Student: The target is the DUF6265 domain-containing protein from Bacteria, with this sequence: MRLIPRLGPYGCLVGFLALLSCTPPAYSTQSPTGIDRAGWLSGCWERGSGDRTIEEQWMAPRGDAMVGMSRSVRDGRLVGYELVLIRGDTTGLVYEAHPSGQESAQFPAILVSDTALVFEDLEHDFPQRIGYDGVGADSLIGWIEGERGGELRRIDFPYRRVSCPSER
The starting binder, our first template, is: MSIEEMKKELEKMYKQLDKLQKELNKMRLSNVNSPEPSEEALKLLEQYQEIFRKAFSIKLKLYKEYKKEEKQ

The two are predicted to dock like this:
Amino acid sequence: MRLIPRLGPYGCLVGFLALLSCTPPAYSTQSPTGIDRAGWLSGCWERGSGDRTIEEQWMAPRGDAMVGMSRSVRDGRLVGYELVLIRGDTTGLVYEAHPSGQESAQFPAILVSDTALVFEDLEHDFPQRIGYDGVGADSLIGWIEGERGGELRRIDFPYRRVSCPSER
Amino acid sequence: MSIEEMKKELEKMYKQLDKLQKELNKMRLSNVNSPEPSEEALKLLEQYQEIFRKAFSIKLKLYKEYKKEEKQ
């Protein structure tokens, strides 16, 4: 089946070039690379949220992927968890969320650098973006962002590096 | 703001973000043994995040226009 150009009312009338003209410009990172550039995310991270302790743990890069887990503990009890992956393919890195009892969600990377990772799926309900900012060796800001109720919302999750459980 | 004006503004913001990202990378590499970011690095991160958020708002508006045209 051959690709047929689609026509639109604002100059999306001509094949491949018209499609490029109508899409939002992509943010271009400086030389996106494989999973090793995300290695600064590895280790164990902890934050508080009211009466909960939230942990996010990431294995070091291996097999073109990083496997991670988040968990939430309140009053000494597990109250939530989520499996997460960052996986590389021929198009770049992809963040995969595996919430319990739901279909996985995938967010392609739009920024991979020594201080930041940003993943985006504009068609997803809130959030459309998931990110990590790591400026200090032991400081990490996880965040989510997107449109909710017609307004742009952002939620920051400030983490500190901690010893992983096998060392505590 | 027109679609073309939004695209130009977004591209300008992307150039600003690229410069700020390079500065943040230099500060991280210079402070690889420092557990906490410097006050200077935190201020630069704040500037970066503000522009990144504003650019995202414009990108979402452009994406909605693209999806409207795709349906027609």

Tutor: One caution covers everything below: the structures and the binding effects are all computed by a model, and none has been measured.

Student: Before I put Tyr14 to Met on the order sheet, tell me: does this swap on the binder's first helix hurt binding to the target?

Tutor: Yes, predicted binding suffers badly, so the template stays. Tyr14 hydrogen-bonds to the backbone of the target's Pro25 and lies against the target's Pro25, Ala26 and Tyr27. Met14 touches only the target's Leu17, and the modelled pose shifts, with the binder's Lys7 and Leu10 also losing Pro25. Met has neither a ring nor a hydroxyl, which probably explains much of the loss.

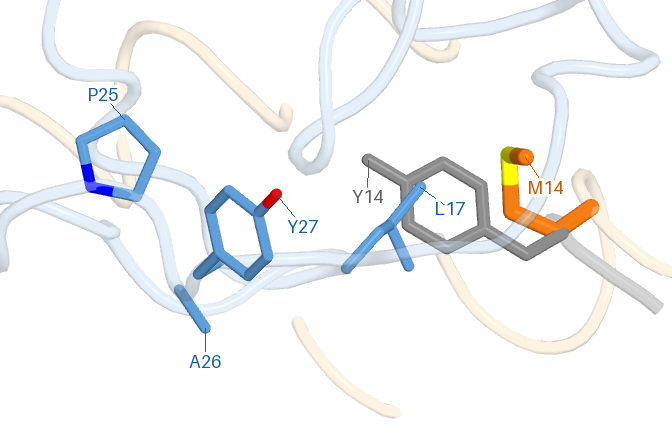
Close-up of Tyr14 to Met, with the old side chain gray, the new one orange, and the target's Leu17, Pro25, Ala26 and Tyr27 blue. Here and below, any dashes link polar atoms that lie close in one sampled model; the discussion ignores those that don't recur across predictions.

Student: One turn earlier on that helix, is the effect of Leu10 to Val on affinity positive, negative, or null?

Tutor: Negative, by a plain margin in the prediction, and the template is unchanged. Leu10 rests on the target's Pro25, whereas Val10 holds no lasting contact with the target. Its neighbours Lys7 and Glu11 lose Pro25 as well. Val is the smaller side chain, so it may simply fall short of the proline.

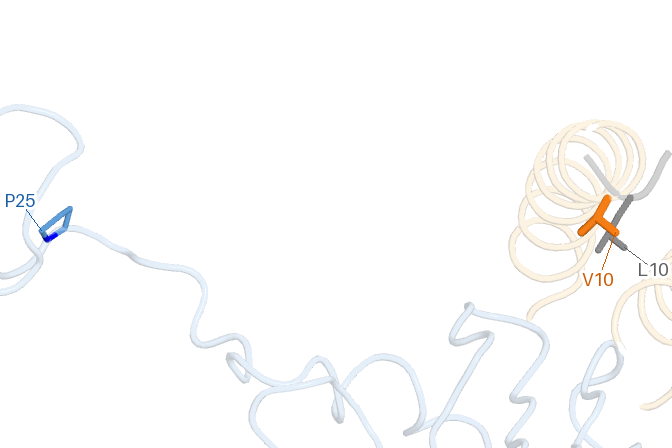
Close-up of Leu10 to Val beside the target's Pro25.

Student: Does Asp18 to Glu, also on the first helix, impair binding of this binder to the target?

Tutor: Yes, binding is predicted to be plainly impaired, and we keep the template. Asp18 has only a glancing contact with the target's Tyr27, and Glu18 has nothing steady. Lys7 and Leu10 on the binder also let go of the target's Pro25. The charge is the same, so the longer side chain may be what fits poorly, though such a light contact doesn't really account for the drop.

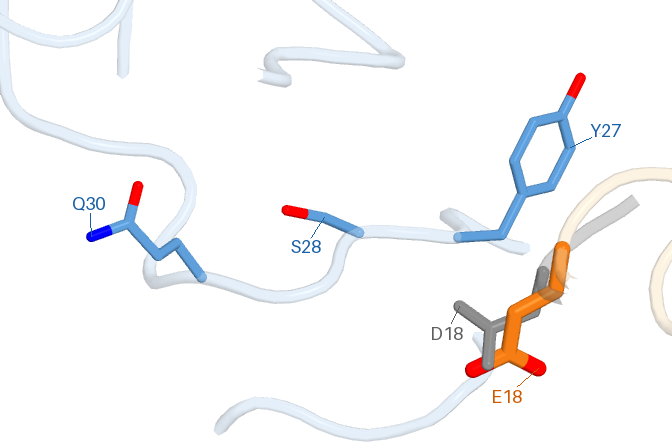
Close-up of Asp18 to Glu, with the target's Tyr27, Ser28 and Gln30.

Student: On the second helix, what's the binding outcome of Phe56 to Tyr?

Tutor: A large reduction, as modelled, so Phe56 stays in the template. That is surprising from the contacts alone. Phe56 packs against the target's Arg129, Glu145, Gly146 and Leu152; Tyr56 keeps all four and adds a hydrogen bond to the target's Gln128. The swap only adds a hydroxyl, and perhaps that polar group is unwelcome there, but the contacts don't show why.

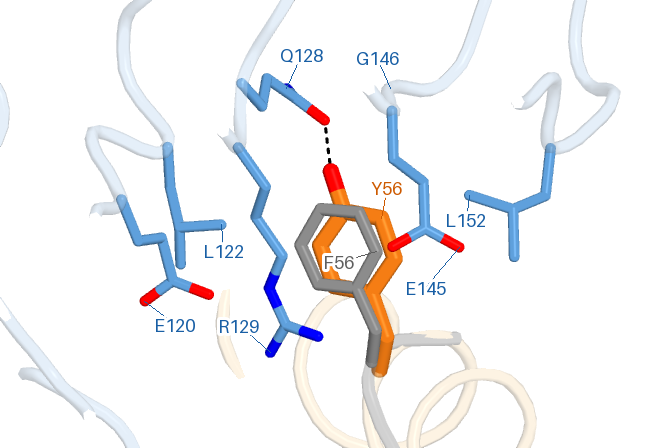
Close-up of Phe56 to Tyr, with the target's Glu120, Leu122, Gln128, Arg129, Glu145, Gly146 and Leu152.

Student: Evaluate how Lys59 to Ala, one turn further along the second helix, affects this binder compared with the template.

Tutor: It probably underperforms the template by a wide margin, so it isn't carried forward. Lys59 forms a salt bridge with the target's Glu120, despite sitting near the like-charged Arg129 of the target. The model gives no trustworthy pose for the Ala59 mutant, so its new contacts can't be read. What is certain is that Ala has no charge to offer Glu120, which likely matters.

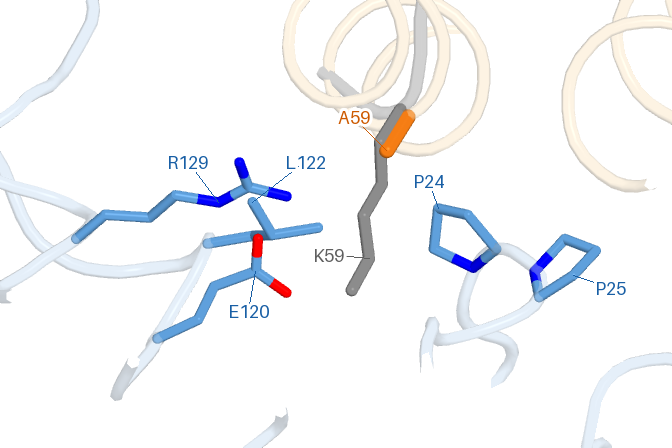
Close-up of Lys59 to Ala, with the target's Pro24, Pro25, Glu120, Leu122 and Arg129.

Student: What if that position is greasy and larger instead? Is the Lys59 to Leu variant a stronger binder?

Tutor: No, it's plainly a weaker binder in the prediction, and Lys59 remains. Leu59 does find new nonpolar contacts, with the target's Pro24 and Leu122. It gives up the salt bridge with the target's Glu120, though, and the binder's Glu36 loses its hydrogen bond to the target's Ser139. The likeliest reading is that the added packing doesn't repay the lost charge pairing.

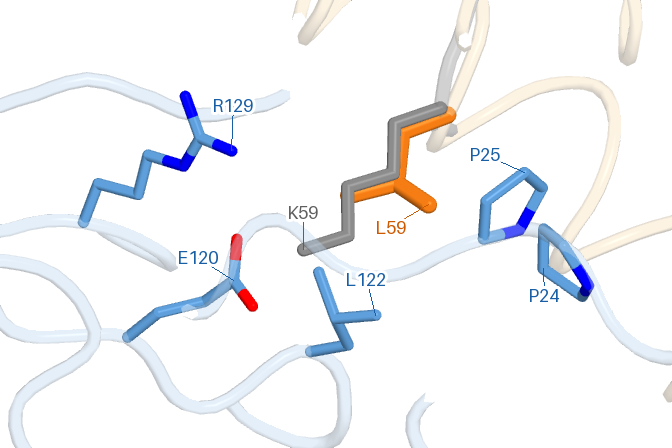
Close-up of Lys59 to Leu, with the target's Pro24, Pro25, Glu120, Leu122 and Arg129.

Student: Before I put a triple mutant on the order sheet, Tyr14 to Ile, Gln49 to Tyr and Tyr66 to Leu, tell me: does it hurt binding?

Tutor: Yes, binding is predicted to suffer severely, and none of the three is kept. In the template, Tyr14 holds the target's Pro25, Ala26 and Tyr27, Gln49 hydrogen-bonds to the target's Asp133 and Arg154, and Tyr66 covers the target's Cys22 and Thr23. The mutant has no reliable pose, so we can't say what replaces those contacts or which swap does the damage.

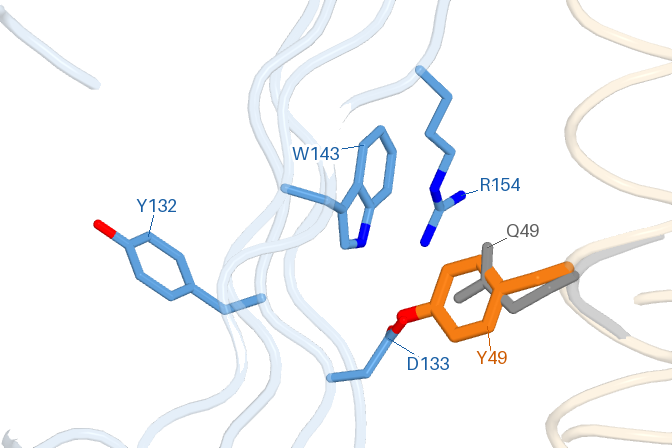
Close-up of Gln49 to Tyr, laid onto the earlier design's pose, with the target's Tyr132, Asp133, Trp143 and Arg154.

Student: Is the effect of Tyr14 to Leu, on its own, positive, negative, or null?

Tutor: Negative, and strongly so in the prediction; Tyr14 stays. Leu14 keeps no steady contact with the target, the pose shifts, and the binder's Lys7 and Leu10 again come away from Pro25. With Met also failing alone here, a nonpolar side chain without the tyrosine's ring and hydroxyl seems not to be enough.

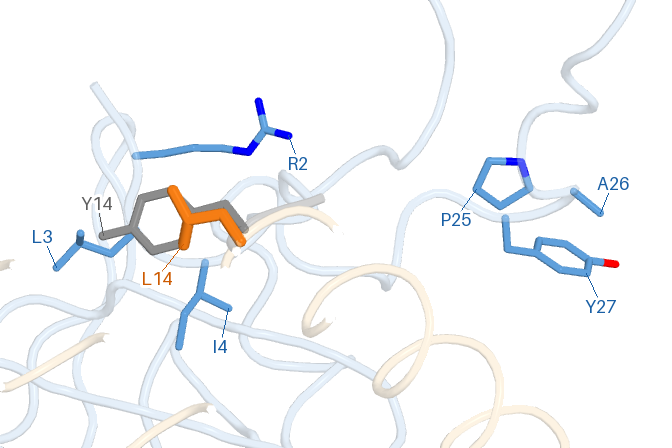
Close-up of Tyr14 to Leu, with the target's Arg2, Leu3, Ile4, Pro25, Ala26 and Tyr27.

Student: In the loop between the helices, does Pro37 to Arg impair binding?

Tutor: Yes, predicted binding is heavily impaired, so the template keeps Pro37. That proline packs on the target's Val135 and Gly136, while Arg37 has no steady contact. The loop's backbone hydrogen bonds, from the binder's Ser34 to the target's Ala137 and from Pro35 to Asp138, vanish too. A long, charged side chain is probably a poor stand-in for a compact nonpolar one here.

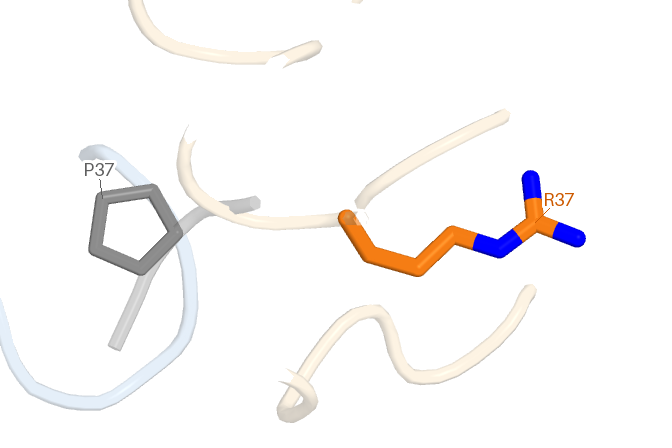
Close-up of Pro37 to Arg, with the old binder laid onto the new pose and no target residue near enough to draw.

Student: What's the binding outcome of Leu24 to Ser, Arg28 to Lys and Leu62 to Val together?

Tutor: A plain reduction, by prediction, and the template stands. Arg28 had packed on the target's Trp40, Asp114 and Thr115 and hydrogen-bonded to the backbone of Asp114 and Gly134. Leu62 had covered the target's Pro24, and Leu24 had brushed Thr115 and Val135. All three replacements lack steady contacts in a shifted pose. Nothing here separates their effects.

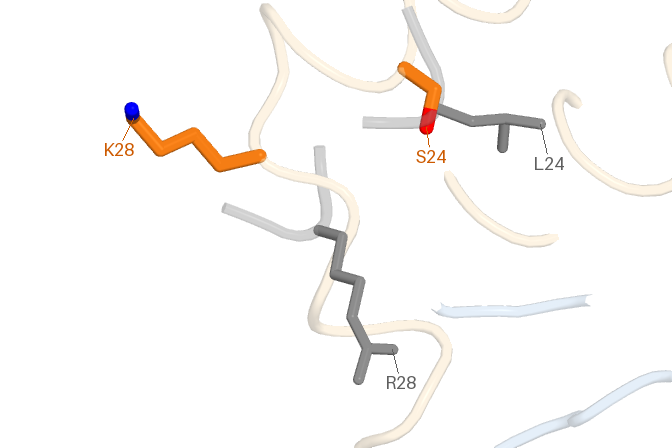
Close-up of Arg28 to Lys and Leu24 to Ser, with the old binder laid onto the new pose and no target residue near enough to draw.

Student: Evaluate how Leu10 to Ile, Pro35 to Gly and Glu36 to Asp, made together, affect this binder compared with the template.

Tutor: The mutant probably outperforms the template, by a plain margin, so all three swaps are carried forward. Ile10 still packs on the target's Pro25. Gly35 loses Pro35's contacts with the target's Asp138, and Asp36 loses Glu36's links to the target's Ser139 and Arg160. Elsewhere the shifted pose adds contacts: the binder's Phe52 with the target's Leu111, Lys59 with Leu122, and Tyr66 with Pro24. Those may help, but no single swap can be credited.

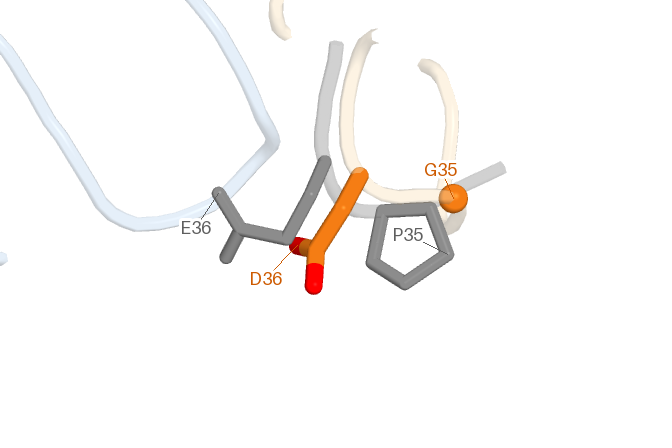
Close-up of Pro35 to Gly and Glu36 to Asp, with the old binder laid onto the new pose and no target residue near enough to draw.

Student: On this new template, is the Gln21 to Asp, Phe52 to Ile, Glu70 to Lys variant a stronger binder?

Tutor: No, it's predicted to be a far weaker binder, and the new template holds. There, Phe52 packs on the target's Tyr27, Ile110, Leu111 and Val118, Glu70 hydrogen-bonds to the target's Ser21, and Gln21 just grazes Leu111. The mutant's pose can't be trusted. Losing the phenylalanine ring is a reasonable suspect, but the three swaps are not separated.

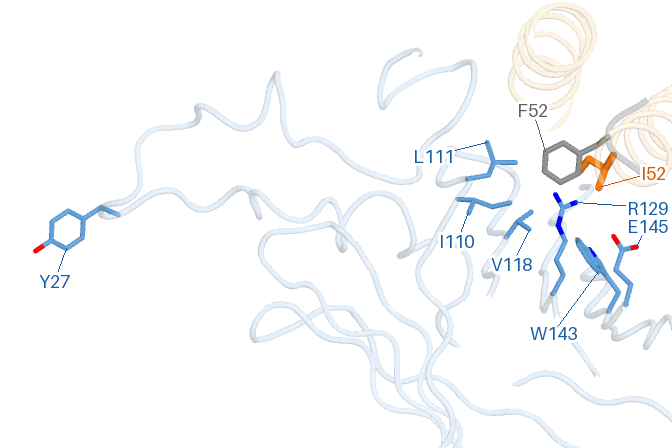
Close-up of Phe52 to Ile, with the target's Tyr27, Ile110, Leu111, Val118, Arg129, Trp143 and Glu145.

Student: Before I put Ser34 to Ala, in the loop, on the order sheet, tell me: does it hurt binding?

Tutor: Yes, the prediction is plainly worse, and Ser34 stays. Neither Ser34 nor Ala34 has a steady contact with the target in these models. The visible losses are distant: the binder's Asp18 drops a hydrogen bond to the target's Tyr27, and Glu70 releases Ser21. Why a loop swap should do that, the contacts don't say.

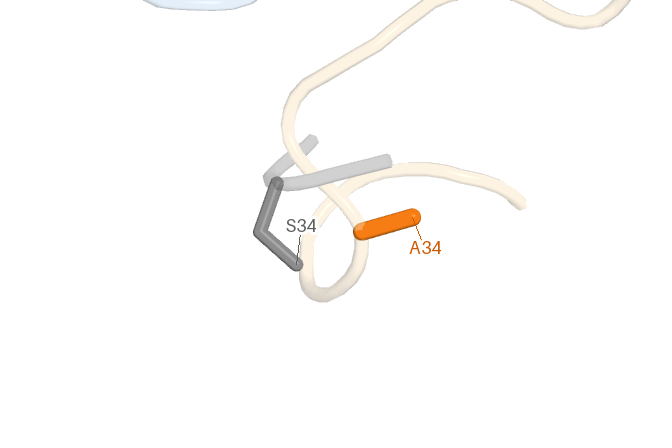
Close-up of Ser34 to Ala, with no target residue near enough to draw.

Student: Near the end of the first helix, is the effect of Asn31 to Ile positive, negative, or null?

Tutor: Negative, with a large predicted loss, so Asn31 is retained. Asn31 hydrogen-bonds to the backbone of the target's Trp40 and packs against that residue. The mutant has no dependable pose, but an isoleucine side chain cannot make a hydrogen bond like that, which is a likely part of the trouble.

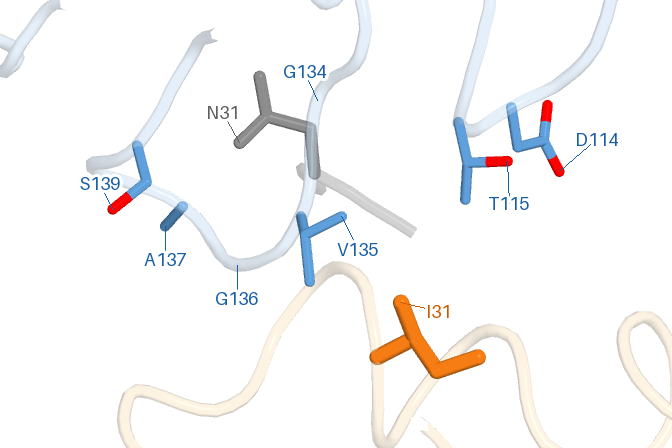
Close-up of Asn31 to Ile, laid onto the earlier design's pose, with the target's Asp114, Thr115, Gly134, Val135, Gly136, Ala137 and Ser139.

Student: Does combining Ile3 to Leu, Gln21 to His and Glu69 to Ile impair binding?

Tutor: Yes, binding is plainly impaired in the prediction, and the template is unchanged. Leu3 keeps Ile3's contact with the target's Tyr10, and His21 gains packing on the target's Leu111 and Ser113. Against that, Ile69 loses Glu69's contacts with the target's Pro9 and Tyr10, and the binder's Phe52 leaves Leu111. The losses may outweigh the gains, but the blame can't be assigned to one swap.

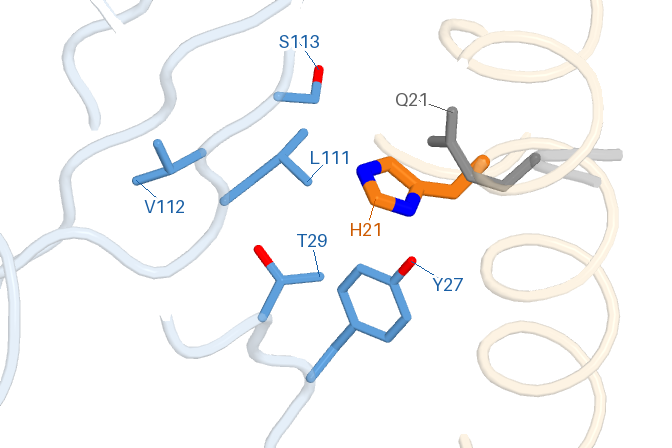
Close-up of Gln21 to His, with the target's Tyr27, Thr29, Leu111, Val112 and Ser113.

Student: What's the binding outcome of Tyr48 to Arg, on the second helix?

Tutor: A large improvement, as predicted, so Arg48 joins the template. Tyr48 hydrogen-bonded to the target's Tyr27 and packed on Leu111. Arg48 trades both for a salt bridge with the target's Asp133, and the pose shifts. The binder's Lys7 regains the backbone of Ser21, and Gln21 gains a hydrogen bond to Ser113. Pairing a positive side chain with a negative one is the likely benefit, even though Gln49 loses its own bond to Asp133.

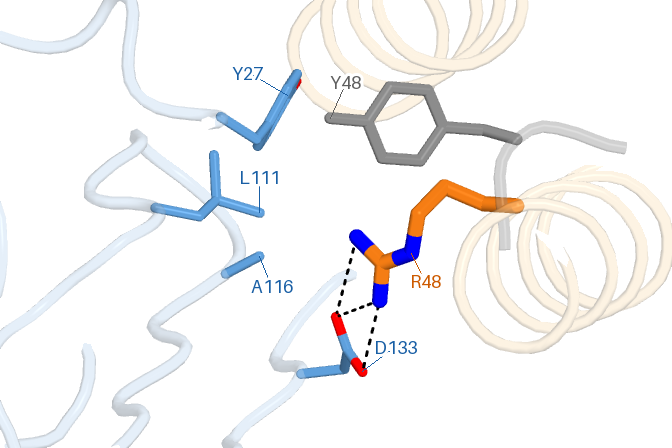
Close-up of Tyr48 to Arg, with the target's Tyr27, Leu111, Ala116 and Asp133.

Student: Evaluate how Tyr14 to Lys, Leu45 to Arg and Phe52 to Glu together compare with the updated template.

Tutor: The mutant probably underperforms it, by a plain margin, and none of the swaps is kept. Arg45 gains salt bridges with the target's Asp133 and Asp156, though it sits near the like-charged Arg154, and Glu52 pairs with Arg154. But Lys14 loses Tyr14's contacts, and Glu52 gives up Phe52's packing on the target's Tyr27, Ile110, Leu111, Val118 and Arg129. New charges seemingly don't make up for lost aromatic packing, though the swaps aren't isolated.

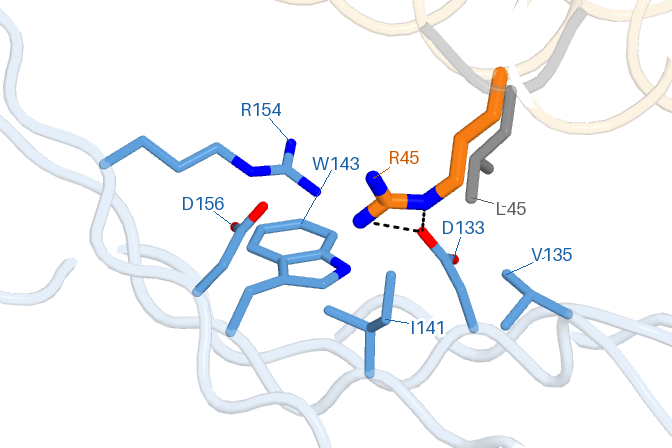
Close-up of Leu45 to Arg, with the target's Asp133, Val135, Ile141, Trp143, Arg154 and Asp156.

Student: So which design ends up best?

Tutor: The template carrying Leu10 to Ile, Pro35 to Gly, Glu36 to Asp and Tyr48 to Arg, predicted to bind far better than the start: MSIEEMKKEIEKMYKQLDKLQKELNKMRLSNVNSGDPSEEALKLLEQRQEIFRKAFSIKLKLYKEYKKEEKQ

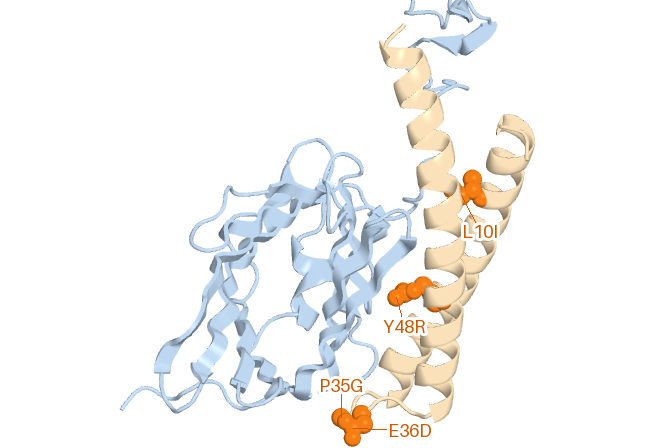
The whole final complex, with the target pale blue, the binder pale orange, and the side chains that differ from the start shown as orange spheres.

Student: What does this target want from a binder, then?

Tutor: The predictions favor a tyrosine at binder position 14, against the target's Pro25 to Tyr27: Met and Leu each fail there alone, and Ile and Lys fail in company. They favor phenylalanine at 56, where even Tyr does badly, and probably at 52, though that position was only changed alongside others. Position 10 suits a nonpolar side chain that reaches Pro25; Val appears too small, while Ile came in with a successful group.

Charge pays where it has a partner: Lys59 facing the target's Glu120, and Arg48 facing Asp133. Keep Asn31 for Trp40, the compact Pro37 by Val135 and Gly136, and Asp18 near Tyr27. Ser34 also looks worth keeping, for reasons the contacts don't reveal. Gly35 and Asp36 are favored only as part of their group.

What to avoid is trimming or charging the aromatic positions, stripping the charge from Lys59, or putting a long charged side chain at 37. And don't judge by contact gains alone: Tyr56 and Leu59 both gained some, and both were predicted to be worse.